# Side-chain changes in a minibinder against a phage protein

Target, a phage protein or one domain of it: MTRVNKTVNNLKRVWQQLDDASGAVYNALENLAQMTDLDQKIKRQVDMIDVTRIDGLKQEIEEMIKEKGGNVND

Starting minibinder: SRSEISLSLPELILAHKFTQALRKEGDYEASRLAELVMVEVQQADDKVSNEELIEIIEALLPKIPKVMPPEEAEILSRTFRRVIRELRAQ

Modelled complex:
């Protein structure tokens, strides 16, 4: 019981870290998309980033928490 | 398949803002579902059928104007309706 709760709390911490990281990436990409003088090489790299990969990993972690009887929102 | 359906970066940014607004309002399930829409459209991993995804998007549509500024709500709503049309055309 205590070890399962410690594992769930660690997964919640990781979920929060991924959520913070995802938000930071979205904010950075929004700022970059507004710039008109970007190097073409940088523009190509921005176009190649699939920002939803972090969000997808968040979904997987949330499923793991639920399987162990936890909830990311409590 | 969904390989021709995608969200542009401006559309993804608005969808992300929608997930955050829903969470701020305490609608955690809608926030999770909006995030799932972004993931499923972009990754096309078939965890959710096209029919299920359409039902999710239709349920989210009326929530958009309740939590987002009018100009952003209009753009995101058009994006979601386009995705529904494209999913139905599959």
């Amino acid at each position: 019981m205590t070890r399962v709760n410690k594992t769930v709390n660690n997964l919640k911490r990781v979920w929060q870290q991924l959520d913070d990281a995802s938000g930071a990436v979205y904010n950075a990409l929004e700022n970059l998309a507004q710039m008109t003088d970007l190097d073409q090489k940088i523009k190509r790299q921005v176009d190649m980033i699939d920002v939803t990969r972090i969000d997808g990993l968040k979904q997987e972690i949330e499923e793991m928490i639920k399987e162990k009887g936890g909830n990311v929102n409590d | 398949s969904r390989s021709e359906i995608s969200l542009s970066l401006p559309e993804l940014i608005l969808a992300h803002k929608f997930t955050q607004a829903l969470r701020k309002e305490g609608d955690y399930e809608a926030s999770r579902l909006a995030e799932l829409v972004m993931v499923e459209v972009q990754q096309a991993d078939d965890k959710v059928s096209n029919e299920e995804l359409i039902e999710i998007i239709e349920a989210l549509l009326p929530k958009i104007p309740k939590v987002m500024p009018p100009e952003e709500a209009e753009i995101l709503s058009r994006t979601f309706r386009r995705v529904i049309r494209e999913l139905r055309a599959q």

## The site

The binder's first helix lies against target Asp19, Tyr26, Leu29 and Glu30, while its second meets a mostly polar stretch from target Thr52 to Glu62. All structures and binding effects here come from computation, and none was measured in a laboratory.

Each variant is compared with the parent sequence, the best design so far. Changed residues always belong to the binder.

## Around target Asp19, Thr52 and Lys58

Binder Glu35 pairs with target Lys58, hydrogen-bonds to Gln59 and rests against Asp55; binder Leu12 and Leu36 only graze the target. Do phenylalanine in place of Leu12, aspartate in place of Glu35 and isoleucine in place of Leu36 make a better or worse binder?

Prediction: Far worse, with no reliable bound arrangement. Aspartate keeps the charge but may be too short for these partners.

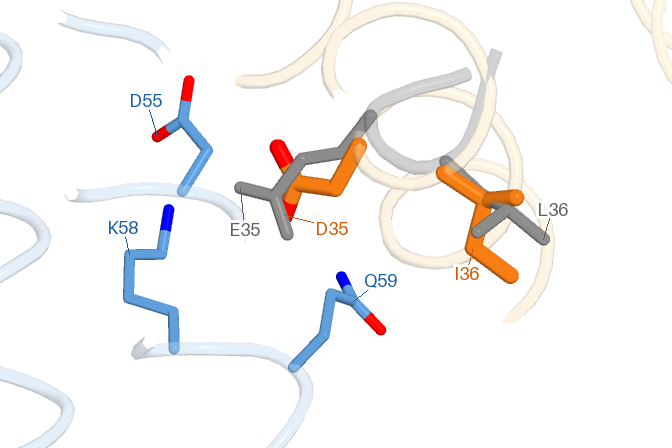
Asp35 and Ile36 near target Asp55, Lys58 and Gln59, with old side chains gray, new ones orange and target residues blue. Throughout, dashed lines are the polar contacts of just the one model drawn; some don't hold up in repeat predictions, and the text doesn't count them.

Binder Arg23 forms a salt bridge with target Asp19, and binder Gln42 rests on target Thr52. Does recognition improve with tyrosine in place of Leu12, lysine in place of Arg23 and histidine in place of Gln42?

Prediction: No, it worsens sharply. Lys23 keeps the bridge, Tyr12 meets target Thr52 and His42 hydrogen-bonds to target Asp50. However, binder Met38 leaves target Tyr26, suggesting that the larger rings disturb the fit.

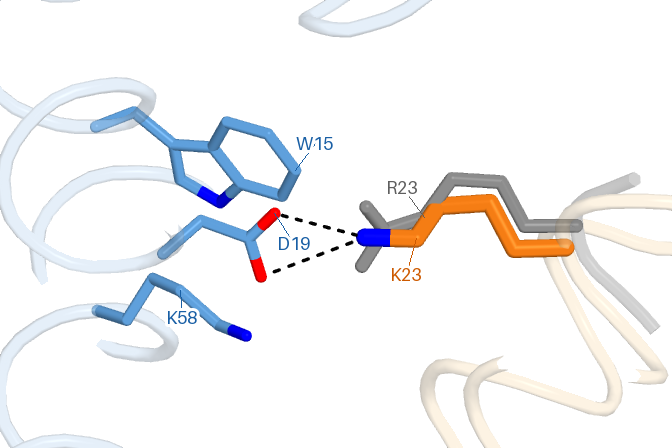
Lysine in place of Arg23, with target Trp15, Asp19 and Lys58.

Binder Gln43 hydrogen-bonds to target Thr52 and Arg53. Is binding better or worse with threonine in place of Leu12 and aspartate in place of both Glu35 and Gln43?

Prediction: Much worse; no convincing complex emerges. Both aspartates shorten side chains that made hydrogen bonds, which may put their partners beyond reach.

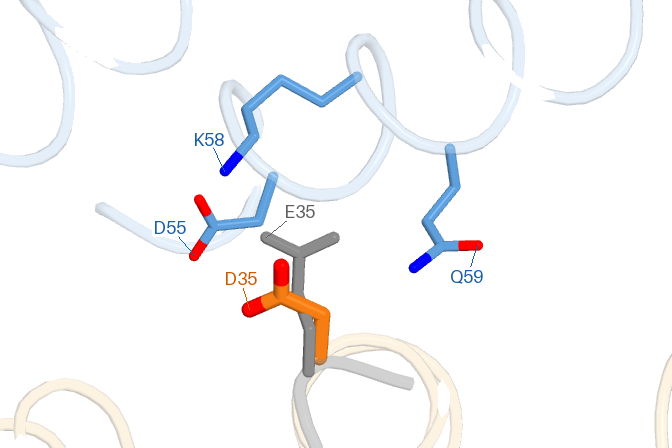
Aspartate in place of Glu35, with target Asp55, Lys58 and Gln59.

Binder Ile13 lies against target Glu30. Is binding impaired by valine in place of Ile13, histidine in place of the salt-bridging Arg23 and leucine in place of Gln42, beside target Thr52?

Prediction: Yes, severely. Val13 and Leu42 keep those contacts, but His23 trades the Asp19 bridge for a hydrogen bond to target Asn73. Binder Met38 also leaves target Tyr26, and either loss could contribute.

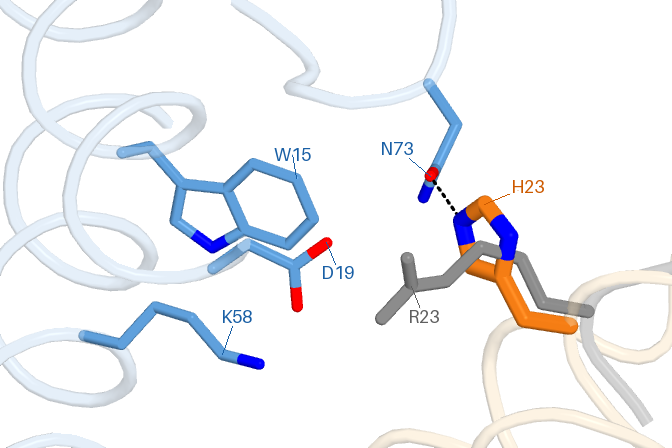
Histidine in place of Arg23, with target Trp15, Asp19, Lys58 and Asn73.

## Along the binder's second helix

Binder Tyr28 rests on target Asn73, while binder Ala44, in a loop, has no lasting contact. Does a variant with histidine in place of Tyr28 and asparagine in place of Ala44 bind more tightly?

Prediction: Yes, more tightly. His28 still meets Asn73, Asn44 stays clear of the target, and binder Arg32 stops resting on target Glu62. These contacts do not explain the gain. Both changes enter the parent sequence.

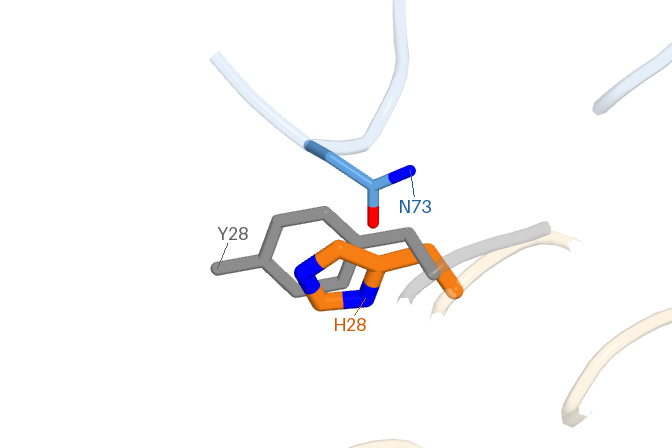
Histidine in place of Tyr28, with target Asn73.

Binder Val39 covers target Asp55 and Gly56, near Gln42's contact with Thr52. Does the binder bind better with alanine in place of Val39 and asparagine in place of Gln42?

Prediction: No, far worse. Ala39 loses Gly56, Asn42 only brushes the target, and binder Glu35 loses its hold on target Gln59. Glycine leaves an exposed patch of backbone that valine probably covers better than alanine.

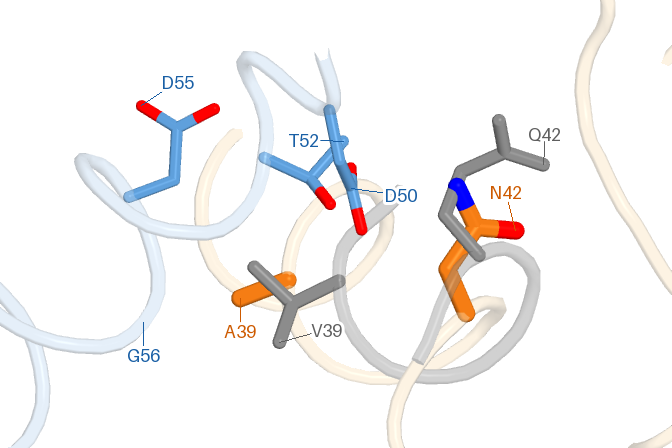
Ala39 and Asn42, with target Asp50, Thr52, Asp55 and Gly56.

Binder Leu9 touches target Leu29, and binder Lys17 pairs with target Glu30. Do alanine in place of Leu9, arginine in place of Lys17 and alanine in place of Glu35, the partner of target Lys58, help or hurt?

Prediction: They hurt greatly, leaving the binder's position uncertain. The alanines remove hydrophobic bulk and a charged partner, plausibly weakening both helices' grip.

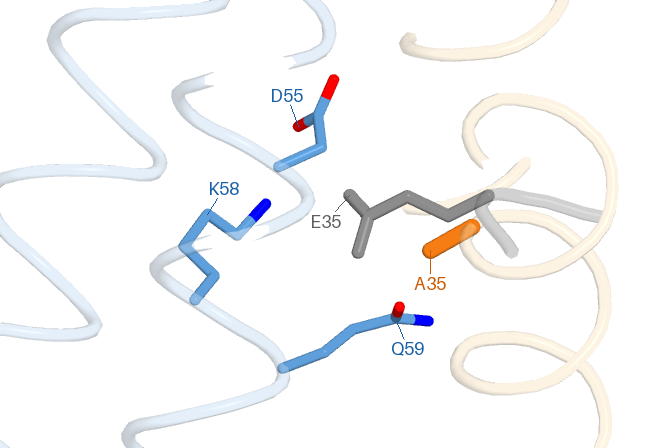
Alanine in place of Glu35, with target Asp55, Lys58 and Gln59.

Binder Arg32 now makes a backbone hydrogen bond with target Gln59 but sits near the like-charged Lys66. Does recognition improve with leucine in place of Arg32 and asparagine in place of Gln42, which rests on target Thr52?

Prediction: No, it worsens. Leu32 removes the charge conflict and meets target Glu62, but the hydrogen bond goes and Asn42 scarcely reaches Thr52. Those losses may outweigh the relief.

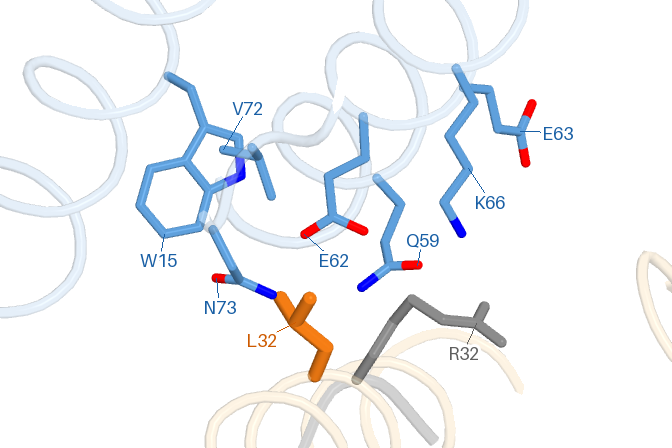
Leucine in place of Arg32, with target Gln59, Glu62 and Lys66 among its neighbours.

## Along the binder's first helix

Binder His16 lies against target Tyr26, which binder Leu12 just grazes. Is binding better or worse with methionine in place of Leu12 and leucine in place of His16?

Prediction: Far worse, with no dependable placement on the target. Histidine's flat, polar ring may suit the tyrosine better than a branched hydrocarbon does.

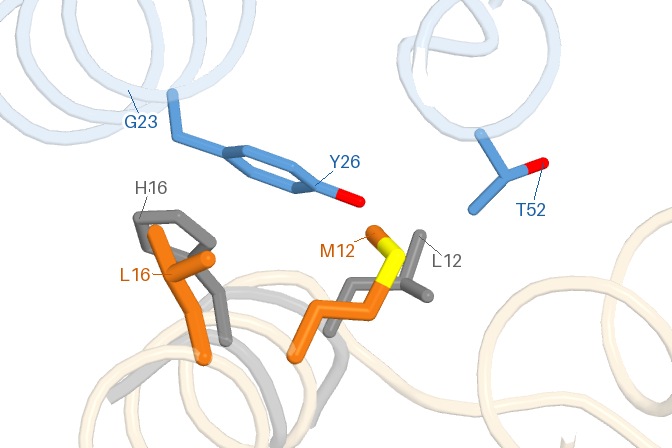
Met12 and Leu16, with target Gly23, Tyr26 and Thr52.

Binder His16 and Met38 both touch target Tyr26. Is binding impaired by glutamate in place of His16 and phenylalanine in place of Met38?

Prediction: Yes, badly; the complex is no longer well defined. Trading a ring for a charge and a flexible chain for a rigid ring may spoil the fit around Tyr26.

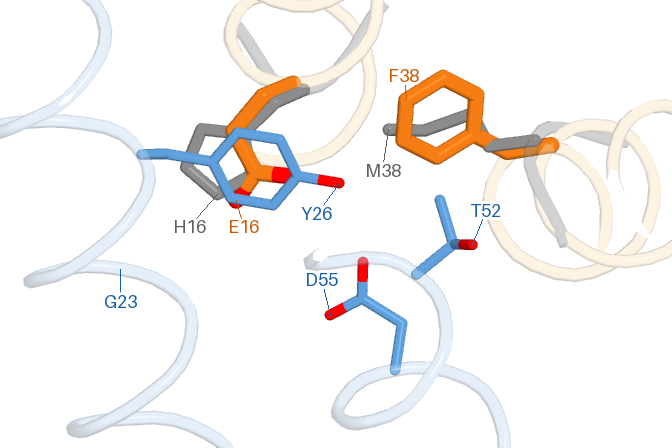
Glu16 and Phe38 overlaid on the parent's pose, with target Gly23, Tyr26, Thr52 and Asp55.

Binder Leu14, Lys24 and Val83 make no persistent target contact. Is binding tighter with valine in place of Leu14, alanine in place of Lys24 and leucine in place of Val83?

Prediction: Yes, it is tighter. The new residues also stay off the target, so any benefit is presumably indirect, perhaps through the binder's own packing. All three join the parent sequence.

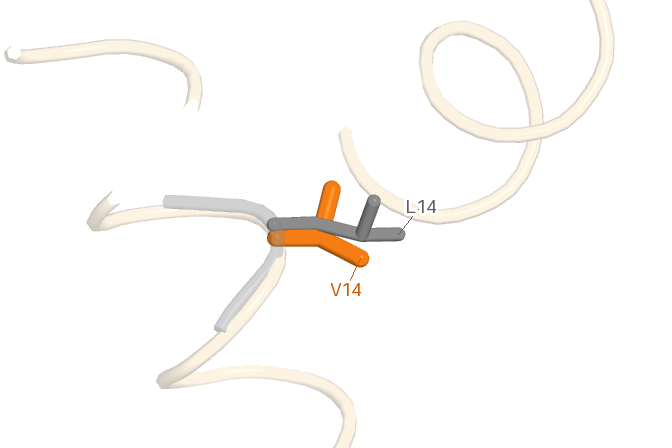
Valine in place of Leu14, with no target residue near enough to draw.

Binder Ile13 touches target Glu30, and binder Gln42 touches target Thr52. Does the binder do better with tryptophan in place of Ile13 and histidine in place of Gln42?

Prediction: No, worse. His42 keeps Thr52, and Trp13 spreads over target Leu29, Glu30 and Ala33, while binder Leu9 shifts from Leu29 to target Asp47. The large ring may displace a good hydrophobic pairing.

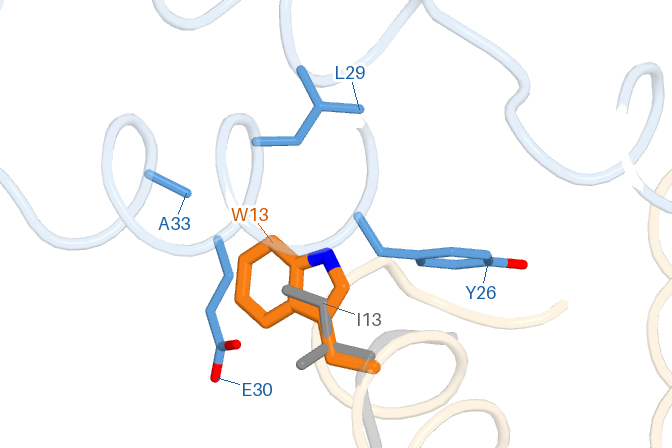
Tryptophan in place of Ile13, with target Tyr26, Leu29, Glu30 and Ala33.

Binder Lys17, Arg23 and Glu35 pair with target Glu30, Asp19 and Lys58 respectively. Do tyrosine in place of Lys17, lysine in place of Arg23 and aspartate in place of Glu35 strengthen or weaken binding?

Prediction: They weaken it greatly, and no trustworthy binding mode appears. Tyrosine cannot form a salt bridge, and the other changes shorten charged side chains, so all these pairings may suffer.

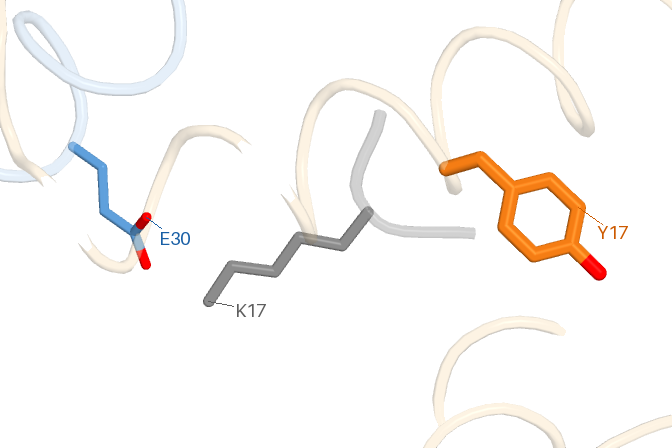
Tyr17 overlaid on the parent's pose, with target Glu30.

Binder Ile13 and Met38 contact target Glu30 and Tyr26 respectively. Does recognition improve with histidine in place of Ile13 and leucine in place of Met38?

Prediction: No, it deteriorates sharply. His13 hydrogen-bonds to Glu30, but binder Lys17 loses its bridge there, possibly through competition. Leu38 moves to target Thr52 and Asp55, and hydrogen bonds to target Gln59 disappear.

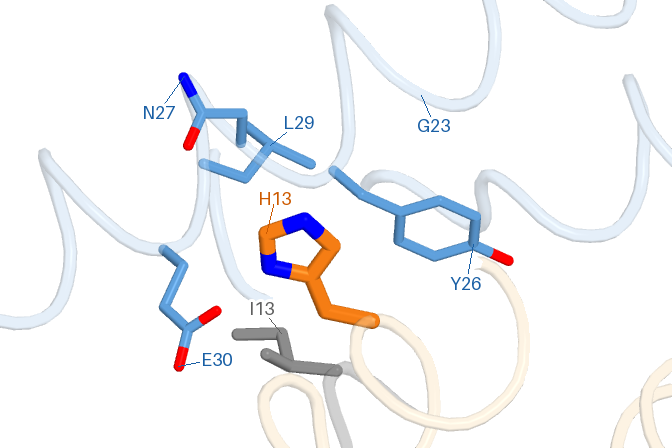
Histidine in place of Ile13, with target Tyr26, Asn27 and Glu30 among its neighbours.

## Around target Asp55 to Glu60

Binder Glu35 pairs with target Lys58 but sits near the like-charged Asp55; binder Leu9 and Arg23 meet target Leu29 and Asp19. Is binding better or worse with methionine in place of both Leu9 and Glu35, and glutamine in place of Arg23?

Prediction: Much worse. Met9 keeps Leu29 and adds target Val51, Met35 rests on target Asp55 and Gln59, and Gln23 hydrogen-bonds to target Asn73. These neutral contacts seem poor substitutes for the lost salt bridges.

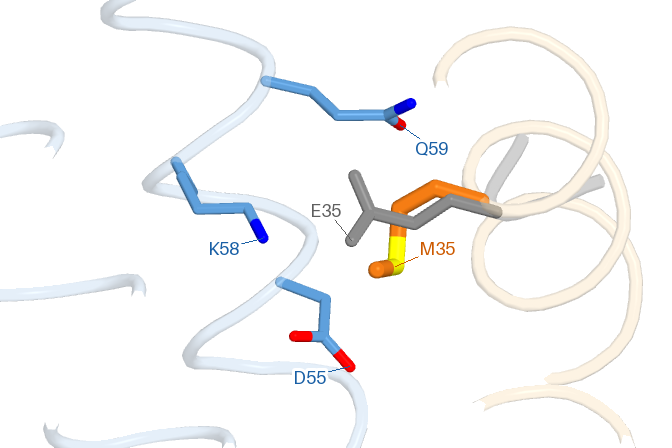
Methionine in place of Glu35, with target Asp55, Lys58 and Gln59.

Binder Lys47 pairs with target Glu60, as Glu35 does with target Lys58. Is binding impaired by tyrosine in place of both Glu35 and Lys47?

Prediction: Yes, heavily. Each tyrosine hydrogen-bonds to the former partner, but a neutral hydroxyl probably cannot replace an opposite charge.

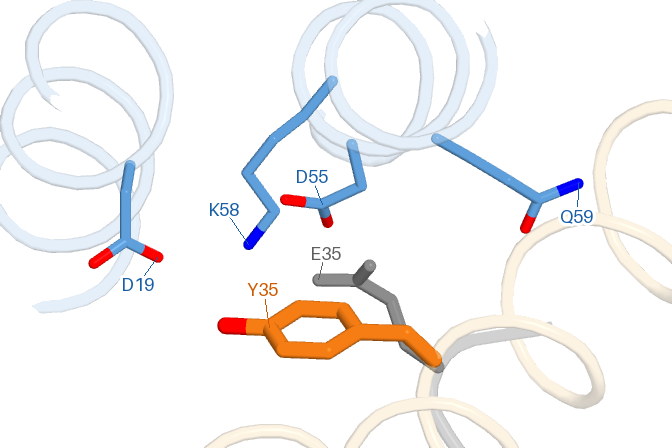
Tyrosine in place of Glu35, with target Asp19, Asp55, Lys58 and Gln59.

Binder Leu36 brushes target Gln59, Met38 meets target Tyr26, and Val39 covers target Asp55 and Gly56. Is binding tighter with valine in place of Leu36, proline in place of Met38 and glutamine in place of Val39?

Prediction: No, far weaker, with no credible docked arrangement. Proline may disrupt the helix, and glutamine may crowd the surface at Gly56.

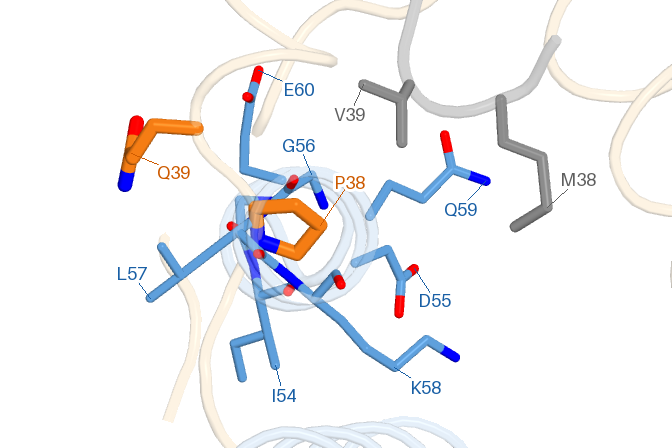
Pro38 and Gln39 overlaid on the parent's pose, with target Arg53 through Glu60.

## What the target wants

The best design carries Val14, Ala24, His28, Asn44 and Leu83, and is predicted to bind better than the start, with a confidently modelled interface.

Its sequence: SRSEISLSLPELIVAHKFTQALRAEGDHEASRLAELVMVEVQQNDDKVSNEELIEIIEALLPKIPKVMPPEEAEILSRTFRRLIRELRAQ

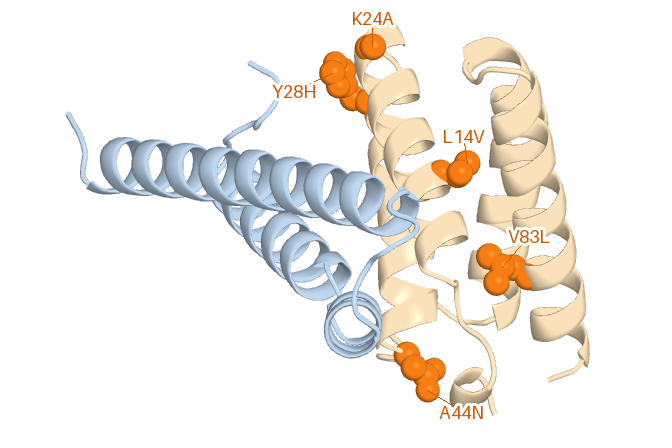
The final complex, target pale blue and binder pale orange, with side chains that differ from the start as orange spheres.

Because changes always came in groups, each position's role remains an inference. The predictions favor long, charged binder side chains opposite the target's charges: Lys17 for Glu30, Arg23 for Asp19, Glu35 for Lys58 and Lys47 for Glu60. Every variant altering Glu35 or Arg23 fares far worse, even when charge is conserved.

They also favor moderately sized hydrophobic residues at binder Leu9, Leu12, Ile13 and Val39, the ring of His16 and flexible Met38 against target Tyr26, and glutamines at 42 and 43 beside target Thr52 and Arg53. They argue against shortening or neutralizing the charged partners, adding bulky rings at 12, 13 or 38, and placing proline in the second helix. The predicted gains come from changing the edge near target Asn73 and positions away from the target, with the central contacts left intact.